A tryptophan on a loop marked the binding site of the target, a YdhG-like domain-containing protein from Pseudomonadota. Beside it lay strands that mixed nonpolar side chains with charged ones.

The target sequence was: MTTPDSYMDGLKHPEKPLIEALCGVVRALDPQVVEIVKWNAPSFVYDGKDFATLHLRAKRGIGLILHTGVKAKDHSGFAPIDDPQGLLKWLAADRAMISFDSLETLKAGEAVLTAILRQWLTRL

The starting design, a 93-residue minibinder, was: DDYERYYVEAVKQVIEALMEIAKKMGLSKEETVKEFIELPGSKYAGKLLEVLEKAEKEDLDDVVDEFFGDSDESINFFFAVRNLLEALEARAQ

Modelled complex:
């Protein structure tokens, strides 16, 4: 079984410091958030739902895909996310991506990212 | 370079796992893609059938390159396939 620590130890990705920092932000979000390794990427579970997955093929460094896991087709009750800086790129009604092209950009946006992630958790 | 490799491997793992669980459950490729009918990703059934047909004959790296690029729709397709796999795994014990 691949653990998050063993995955990160073996990771040779050129954006490894950014990946580590981003994972740290998501882990710190709530004590109930659990990091796992799934489909060869860090992934995060809250209340039994896999809600965030790193996308290691992002055009601008590292992407974090926010999602709701396996869902019934009709999900009409997903409340809007307050995203004043437009960090979310919506891929579907309940799936979005936030991308960071540097550690500096992540550090500058950490508070806004955290606020978005906390809202996302309330919609799960 | 190196970051593409991690994504390519993720997709290959999902395709291989889907083929393995389908075989374990006795599902044909056609039956496998029909399992989408209860899921939001049902519009990808035809595309997934093509993937499964080619995965038996071709290098998986080539299949991934053809069907799982870096576009928004390719990301949506990948997550739809992941969701199907997880639904089948839940049924199979």
């Amino acid at each position: 079984m691949t653990t998050p620590d063993s995955y990160m130890d073996g990771l040779k990705h050129p954006e490894k410091p950014l990946i580590e920092a981003l994972c740290g932000v998501v882990r710190a979000l709530d004590p109930q958030v659990v990091e796992i390794v799934k489909w060869n990427a860090p992934s995060f579970v809250y209340d039994g739902k896999d809600f965030a997955t790193l996308h290691l093929r992002a055009k601008r460094g590292i992407g974090l895909i926010l999602h709701t896991g396996v869902k019934a087709k009709d999900h009409s009750g997903f409340a809007p996310i307050d995203d004043p800086q437009g960090l979310l790129k919506w891929l579907a009604a309940d799936r979005a991506m936030i991308s960071f092209d540097s550690l500096e950009t992540l550090k500058a946006g950490e508070a806004v990212l955290t606020a978005i992630l906390r809202q996302w958790l309330t919609r799960l | 370079d190196d970051y593409e490799r991690y994504y390519v491997e993720a997709v290959k793992q999902v395709i291989e796992a889907l083929m393995e669980i389908a075989k374990k459950m006795g599902l044909s490729k056609e039956e496998t893609v029909k399992e989408f009918i209860e899921l939001p990703g049902s519009k990808y059934a035809g595309k997934l059938l093509e993937v499964l047909e080619k995965a038996e004959k071709e290098d998986l790296d080539d299949v991934v390159d053809e069907f799982f690029g870096d576009s928004d729709e390719s990301i949506n397709f990948f997550f739809a396939v992941r969701n199907l796999l997880e639904a089948l795994e839940a049924r199979a014990q």

Helices 1 and 5 of the binder met around that tryptophan, target W39. Each round edited the reference, meaning the best design so far, and was judged against it. All structures and effects on binding described here were computed, and none was measured in a laboratory.

With G69L and N76S in place in round 1, predicted binding was far weaker than for the reference. Binder G69 had only grazed target R57, whereas binder N76 had hydrogen-bonded to target R95 and the L91 backbone. The variant could not be placed reliably, leaving the cause open.

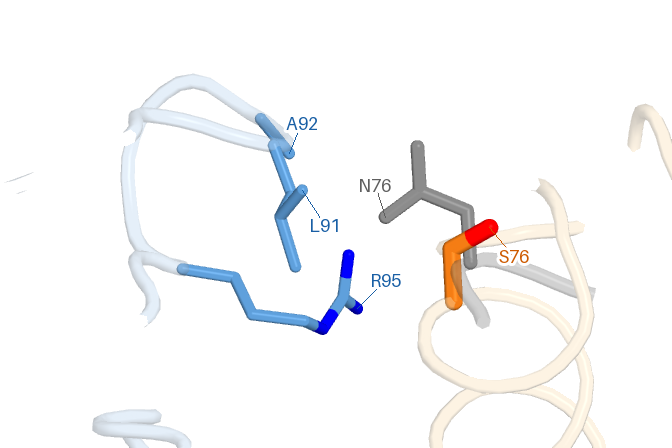
N76S laid onto the earlier design's pose, with the old side chain gray, the new one orange and target L91, A92 and R95 blue. Each close-up shows one of several predicted models, with close polar atoms joined by dashes; the text goes by what most predictions agree on, which may be fewer bonds.

Engineered into the reference in round 2, Y6W and E9N loosened modelled binding. The new tryptophan gave up the tyrosine's contacts with target L11 and the K12 backbone, lying instead against N40, A41, H55 and L56. Binder N9, shorter than the glutamate, scarcely reached target N40. Either change could have been costly.

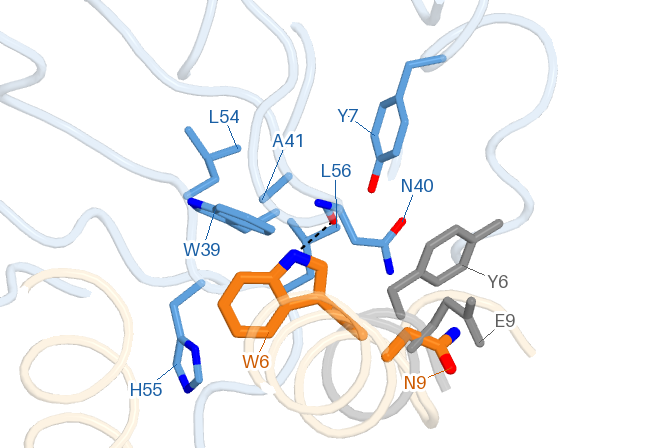
Y6W and E9N among target Y7, W39, N40, A41, H55 and L56.

Computationally, the round 3 binder carrying Y7E and A10Y bound far less favorably than the reference. No dependable pose emerged. Binder Y7 had rested on target H55 and R57, and binder A10 on target W39, so removing one ring and crowding in another were both plausible causes.

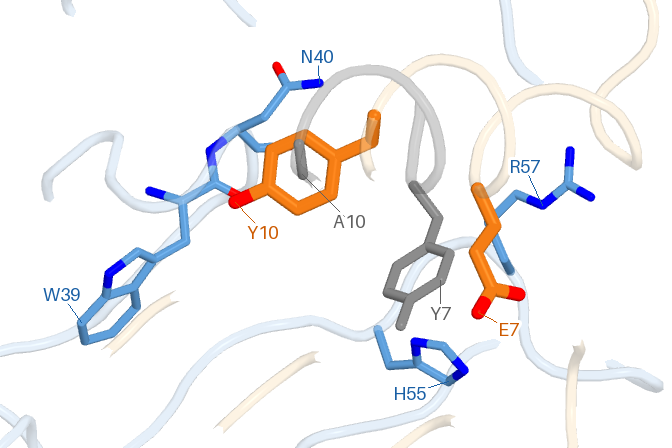
A10Y and Y7E with target W39, N40, H55 and R57.

Round 4 evaluated Y6R and P40R, which helped predicted binding. Binder R6 lay along target Y7, L11 and N40 and hydrogen-bonded to the G10 backbone, an arrangement suited to a long side chain with a polar tip. Binder R40, replacing a proline that hardly met the target, formed a salt bridge with target D94, albeit near the like charge of R95. Binder D2 also gained a hold on target K12, and binder Y3 on target L56, while binder F68 lost its backbone hydrogen bond to target R57. Neither edit could be credited alone, and both entered the reference.

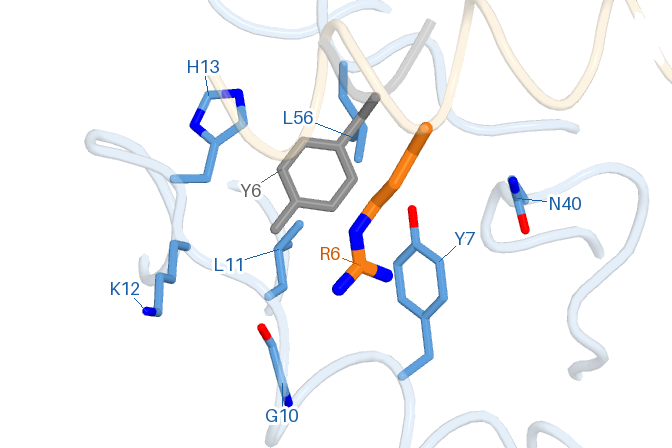
Y6R among target Y7, G10, L11, K12, H13, N40 and L56.

For L39H and S71V in round 5, the computed change in binding was a large decrease. Binder L39 had merely brushed target A72, and binder S71 had no steady partner. With the variant's placement uncertain, the contacts did not explain the loss.

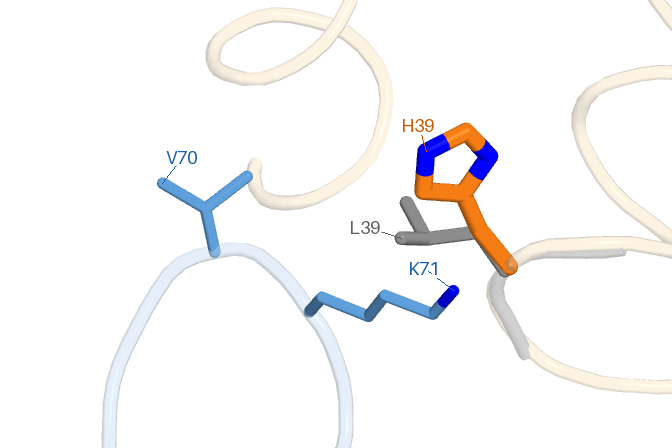
L39H laid onto the earlier design's pose, beside target V70 and K71.

With I75V and N83W in round 6, binding was predicted to be much weaker, and no reliable pose was found. In the reference, binder I75 touched target H55 and M97, while binder N83 hydrogen-bonded to target R95 and the G69 backbone. Valine may have been too short, or tryptophan too bulky for that polar niche.

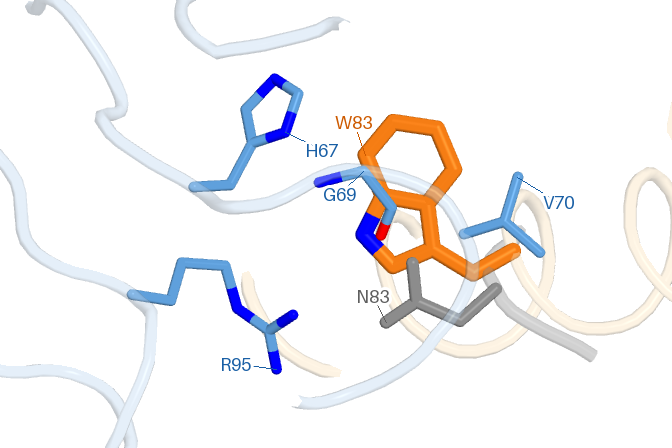
N83W with target H67, G69, V70 and R95.

Introduced in round 7, F68I and N76R greatly loosened modelled binding. Binder position 68 stayed at the fringe of target R57. Binder R76 bonded to the backbone of target W90 and L91 but lost the asparagine's hydrogen bond to R95, and binder F79 slipped off that same residue. A long, positive side chain may have been a poor neighbor for the target's arginine.

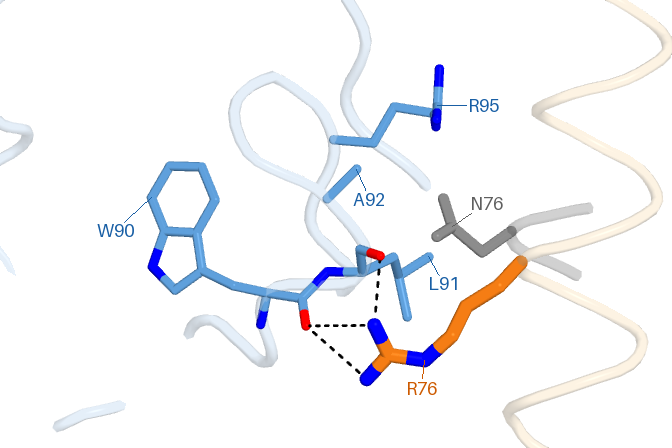
N76R with target W90, L91, A92 and R95.

In the round 8 computation, the binder carrying R6S and V14N compared very unfavorably with the reference. Its position on the target was unresolved. Serine presumably lacked the arginine's reach toward target G10 and L11, while asparagine put a polar group where valine had covered target W39.

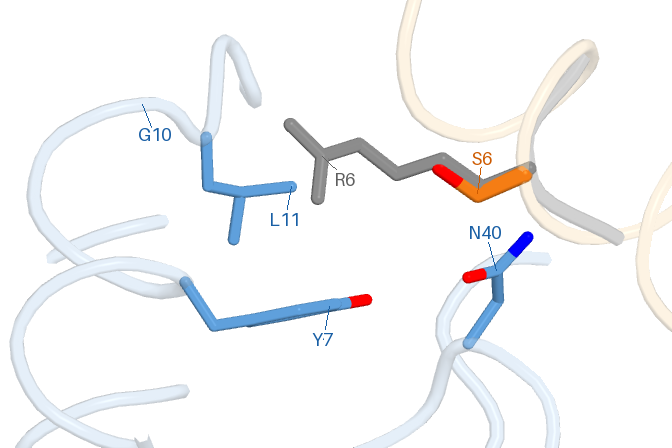
R6S laid onto the earlier design's pose, near target Y7, G10, L11 and N40.

Round 9 tested R6Q and R82M, which badly hurt predicted binding. Binder Q6 kept only a glancing contact with target N40. Binder M82 still touched target W39 but, being neutral, lost the salt bridge to D50. Binder A10 and Q13 also left the target's tryptophan, suggesting a poorer fit for both helices.

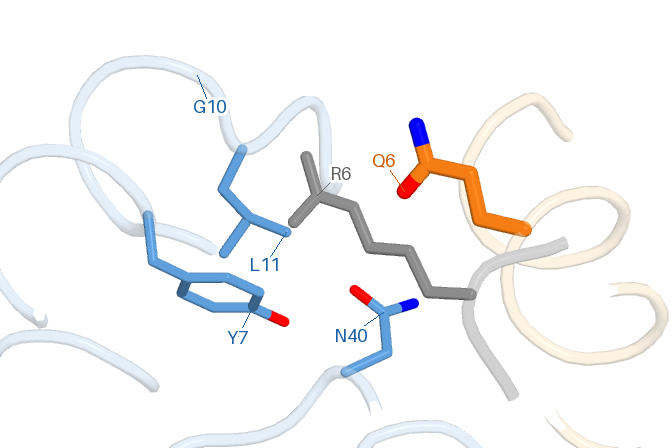
R6Q with target Y7, G10, L11 and N40.

For Y3Q and R6N in round 10, the predicted result was a steep fall in binding. Binder Q3 touched target H13 and P14 but no longer L56 or R57. Binder N6 retained only its main-chain hydrogen bond to target N40, and binder D2 let go of target K12. The smaller side chains apparently covered too little of these loops.

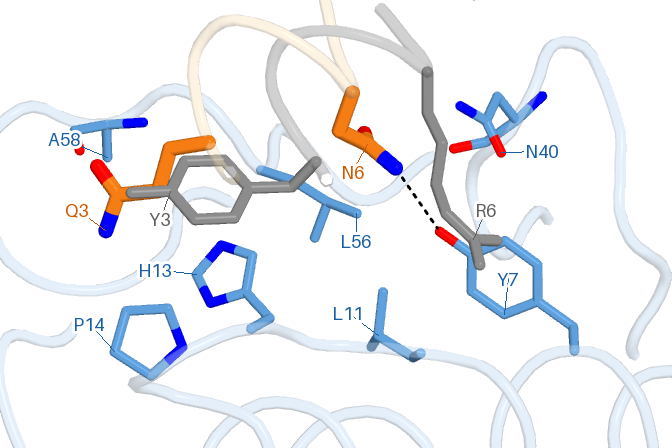
Y3Q and R6N among target Y7, L11, H13, P14, N40, L56 and A58.

With I75K and A87Y in place in round 11, computed binding was far weaker, and no trustworthy pose appeared. Lysine would have brought a charge to the isoleucine's seat against target H55 and M97. Tyrosine added bulk where alanine had just reached target V70. Either might have disrupted the fit.

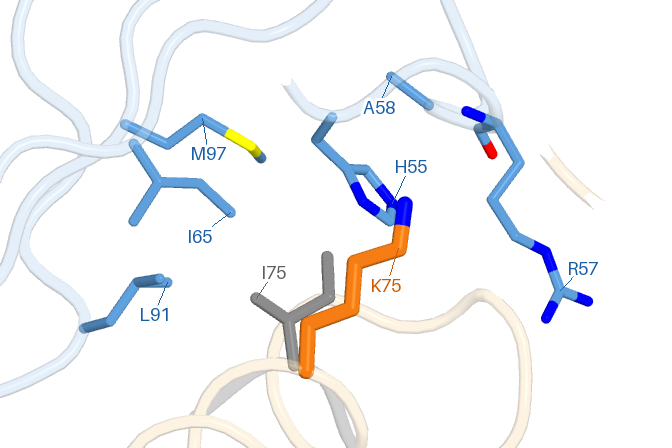
I75K laid onto the earlier design's pose, near target H55, I65, L91 and M97.

Built into the reference in round 12, Y7F and N76S loosened predicted binding. Without the hydroxyl, binder F7 kept target R57 but lost H55. Binder S76 still hydrogen-bonded to target L91 and R95, yet no longer packed against the leucine. Lost packing therefore seemed the likelier cost.

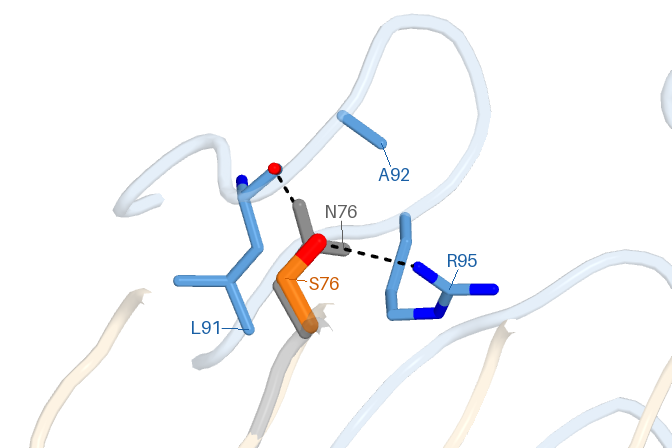
N76S with target L91, A92 and R95.

As modelled in round 13, the binder carrying R6Q and L39R bound much less favorably than the reference. Binder Q6 held target N40 but lost Y7, G10 and L11, and binder D2 again left target K12. Binder R39 approached target K71, where repulsion between like charges may have added to the loss.

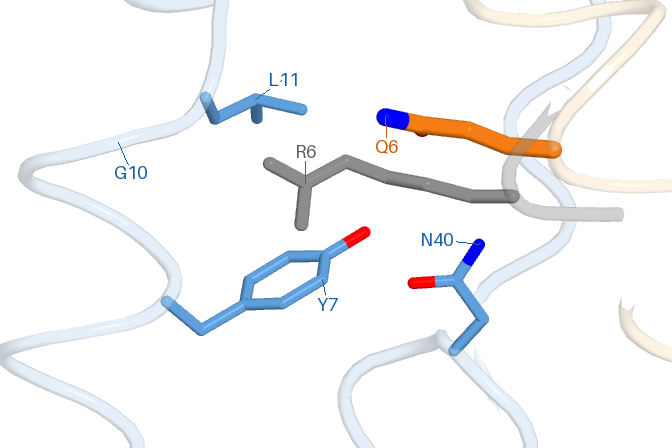
R6Q beside target Y7, G10, L11 and N40.

Round 14 examined V14Y and N76Y, which severely hurt computed binding. The complex had no credible arrangement. Large rings may have overfilled the spaces where valine had met target W39 and asparagine had bonded to target L91 and R95.

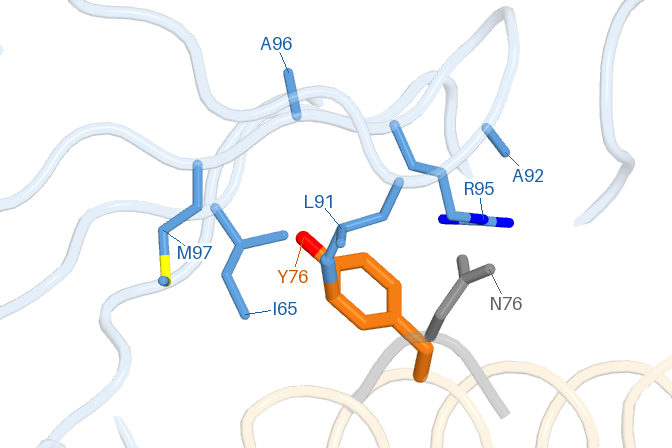
N76Y among target I65, L91, A92, R95, A96 and M97.

For R6F and N83E in round 15, the modelled change in binding was a sharp decrease. Binder F6 lay against target L11, H13 and L56, but its ring could not hydrogen-bond to G10, and the contact between binder D2 and target K12 disappeared. Binder E83 gained a salt bridge with target R95 while losing the G69 bond and approaching the negative D94. The gains evidently did not offset the losses.

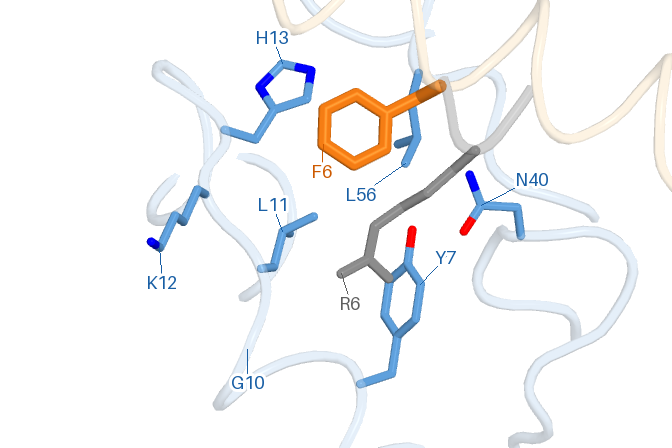
R6F among target Y7, G10, L11, H13, N40 and L56.

With D1S and A80D in place in round 16, predicted binding was stronger than for the reference, and both edits were kept. Binder position 1 had no lasting target contact before or after. Binder D80 turned the alanine's faint contact with target R95 into a salt bridge, and the backbone of binder N76 gained a hydrogen bond to the same arginine. Binder N83 lost its own bond there, and binder E4 its salt bridge to target R57. The new charge pair was the likelier source of the gain, although it was never tested alone.

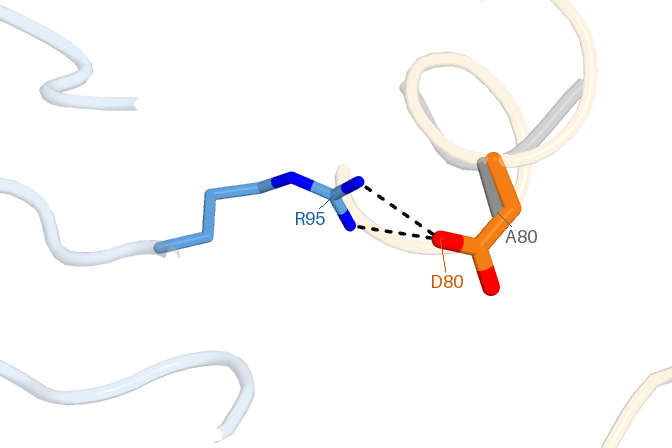
A80D beside target R95.

The best design overall carried D1S, Y6R, P40R and A80D, and was predicted to bind far better than the start, with a well-defined interface. Its sequence was: SDYERRYVEAVKQVIEALMEIAKKMGLSKEETVKEFIELRGSKYAGKLLEVLEKAEKEDLDDVVDEFFGDSDESINFFFDVRNLLEALEARAQ

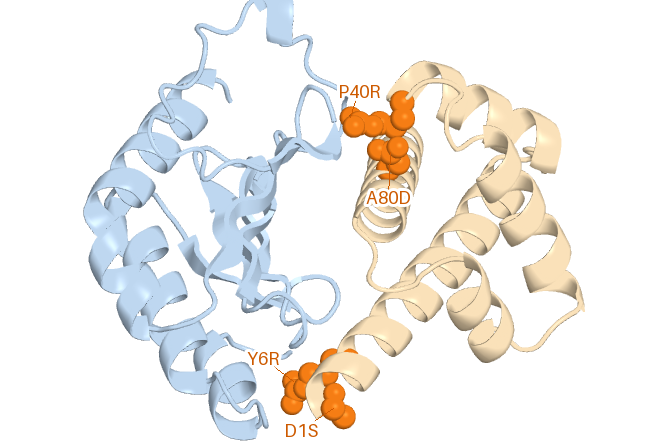
The whole final complex, with the target pale blue, the binder pale orange and side chains that differ from the start as orange spheres.

Because the edits came in pairs, preferences at single positions remained inferences. The predictions favored surrounding target W39 with binder A10, Q13, V14, R82 and L85, keeping positions 10 and 14 compact and nonpolar. Helix 1 did best with arginine at position 6, reaching the backbone of target G10, and tyrosines at 3 and 7 against target H13 and H55, respectively. Helix 5 was best served by nonpolar I75 and F79 on the target's strands and by asparagine at 76, which both packed and hydrogen-bonded.

Around this core, the predictions favored complementary charges: binder R40 with target D94, and binder D72, D80, R82 and E86 with target K89, R95, D50 and K38, respectively. They disfavored variants with shorter or aromatic side chains at binder position 6, bulky ones at 10, 14, 76 or 83, or a charge at 75.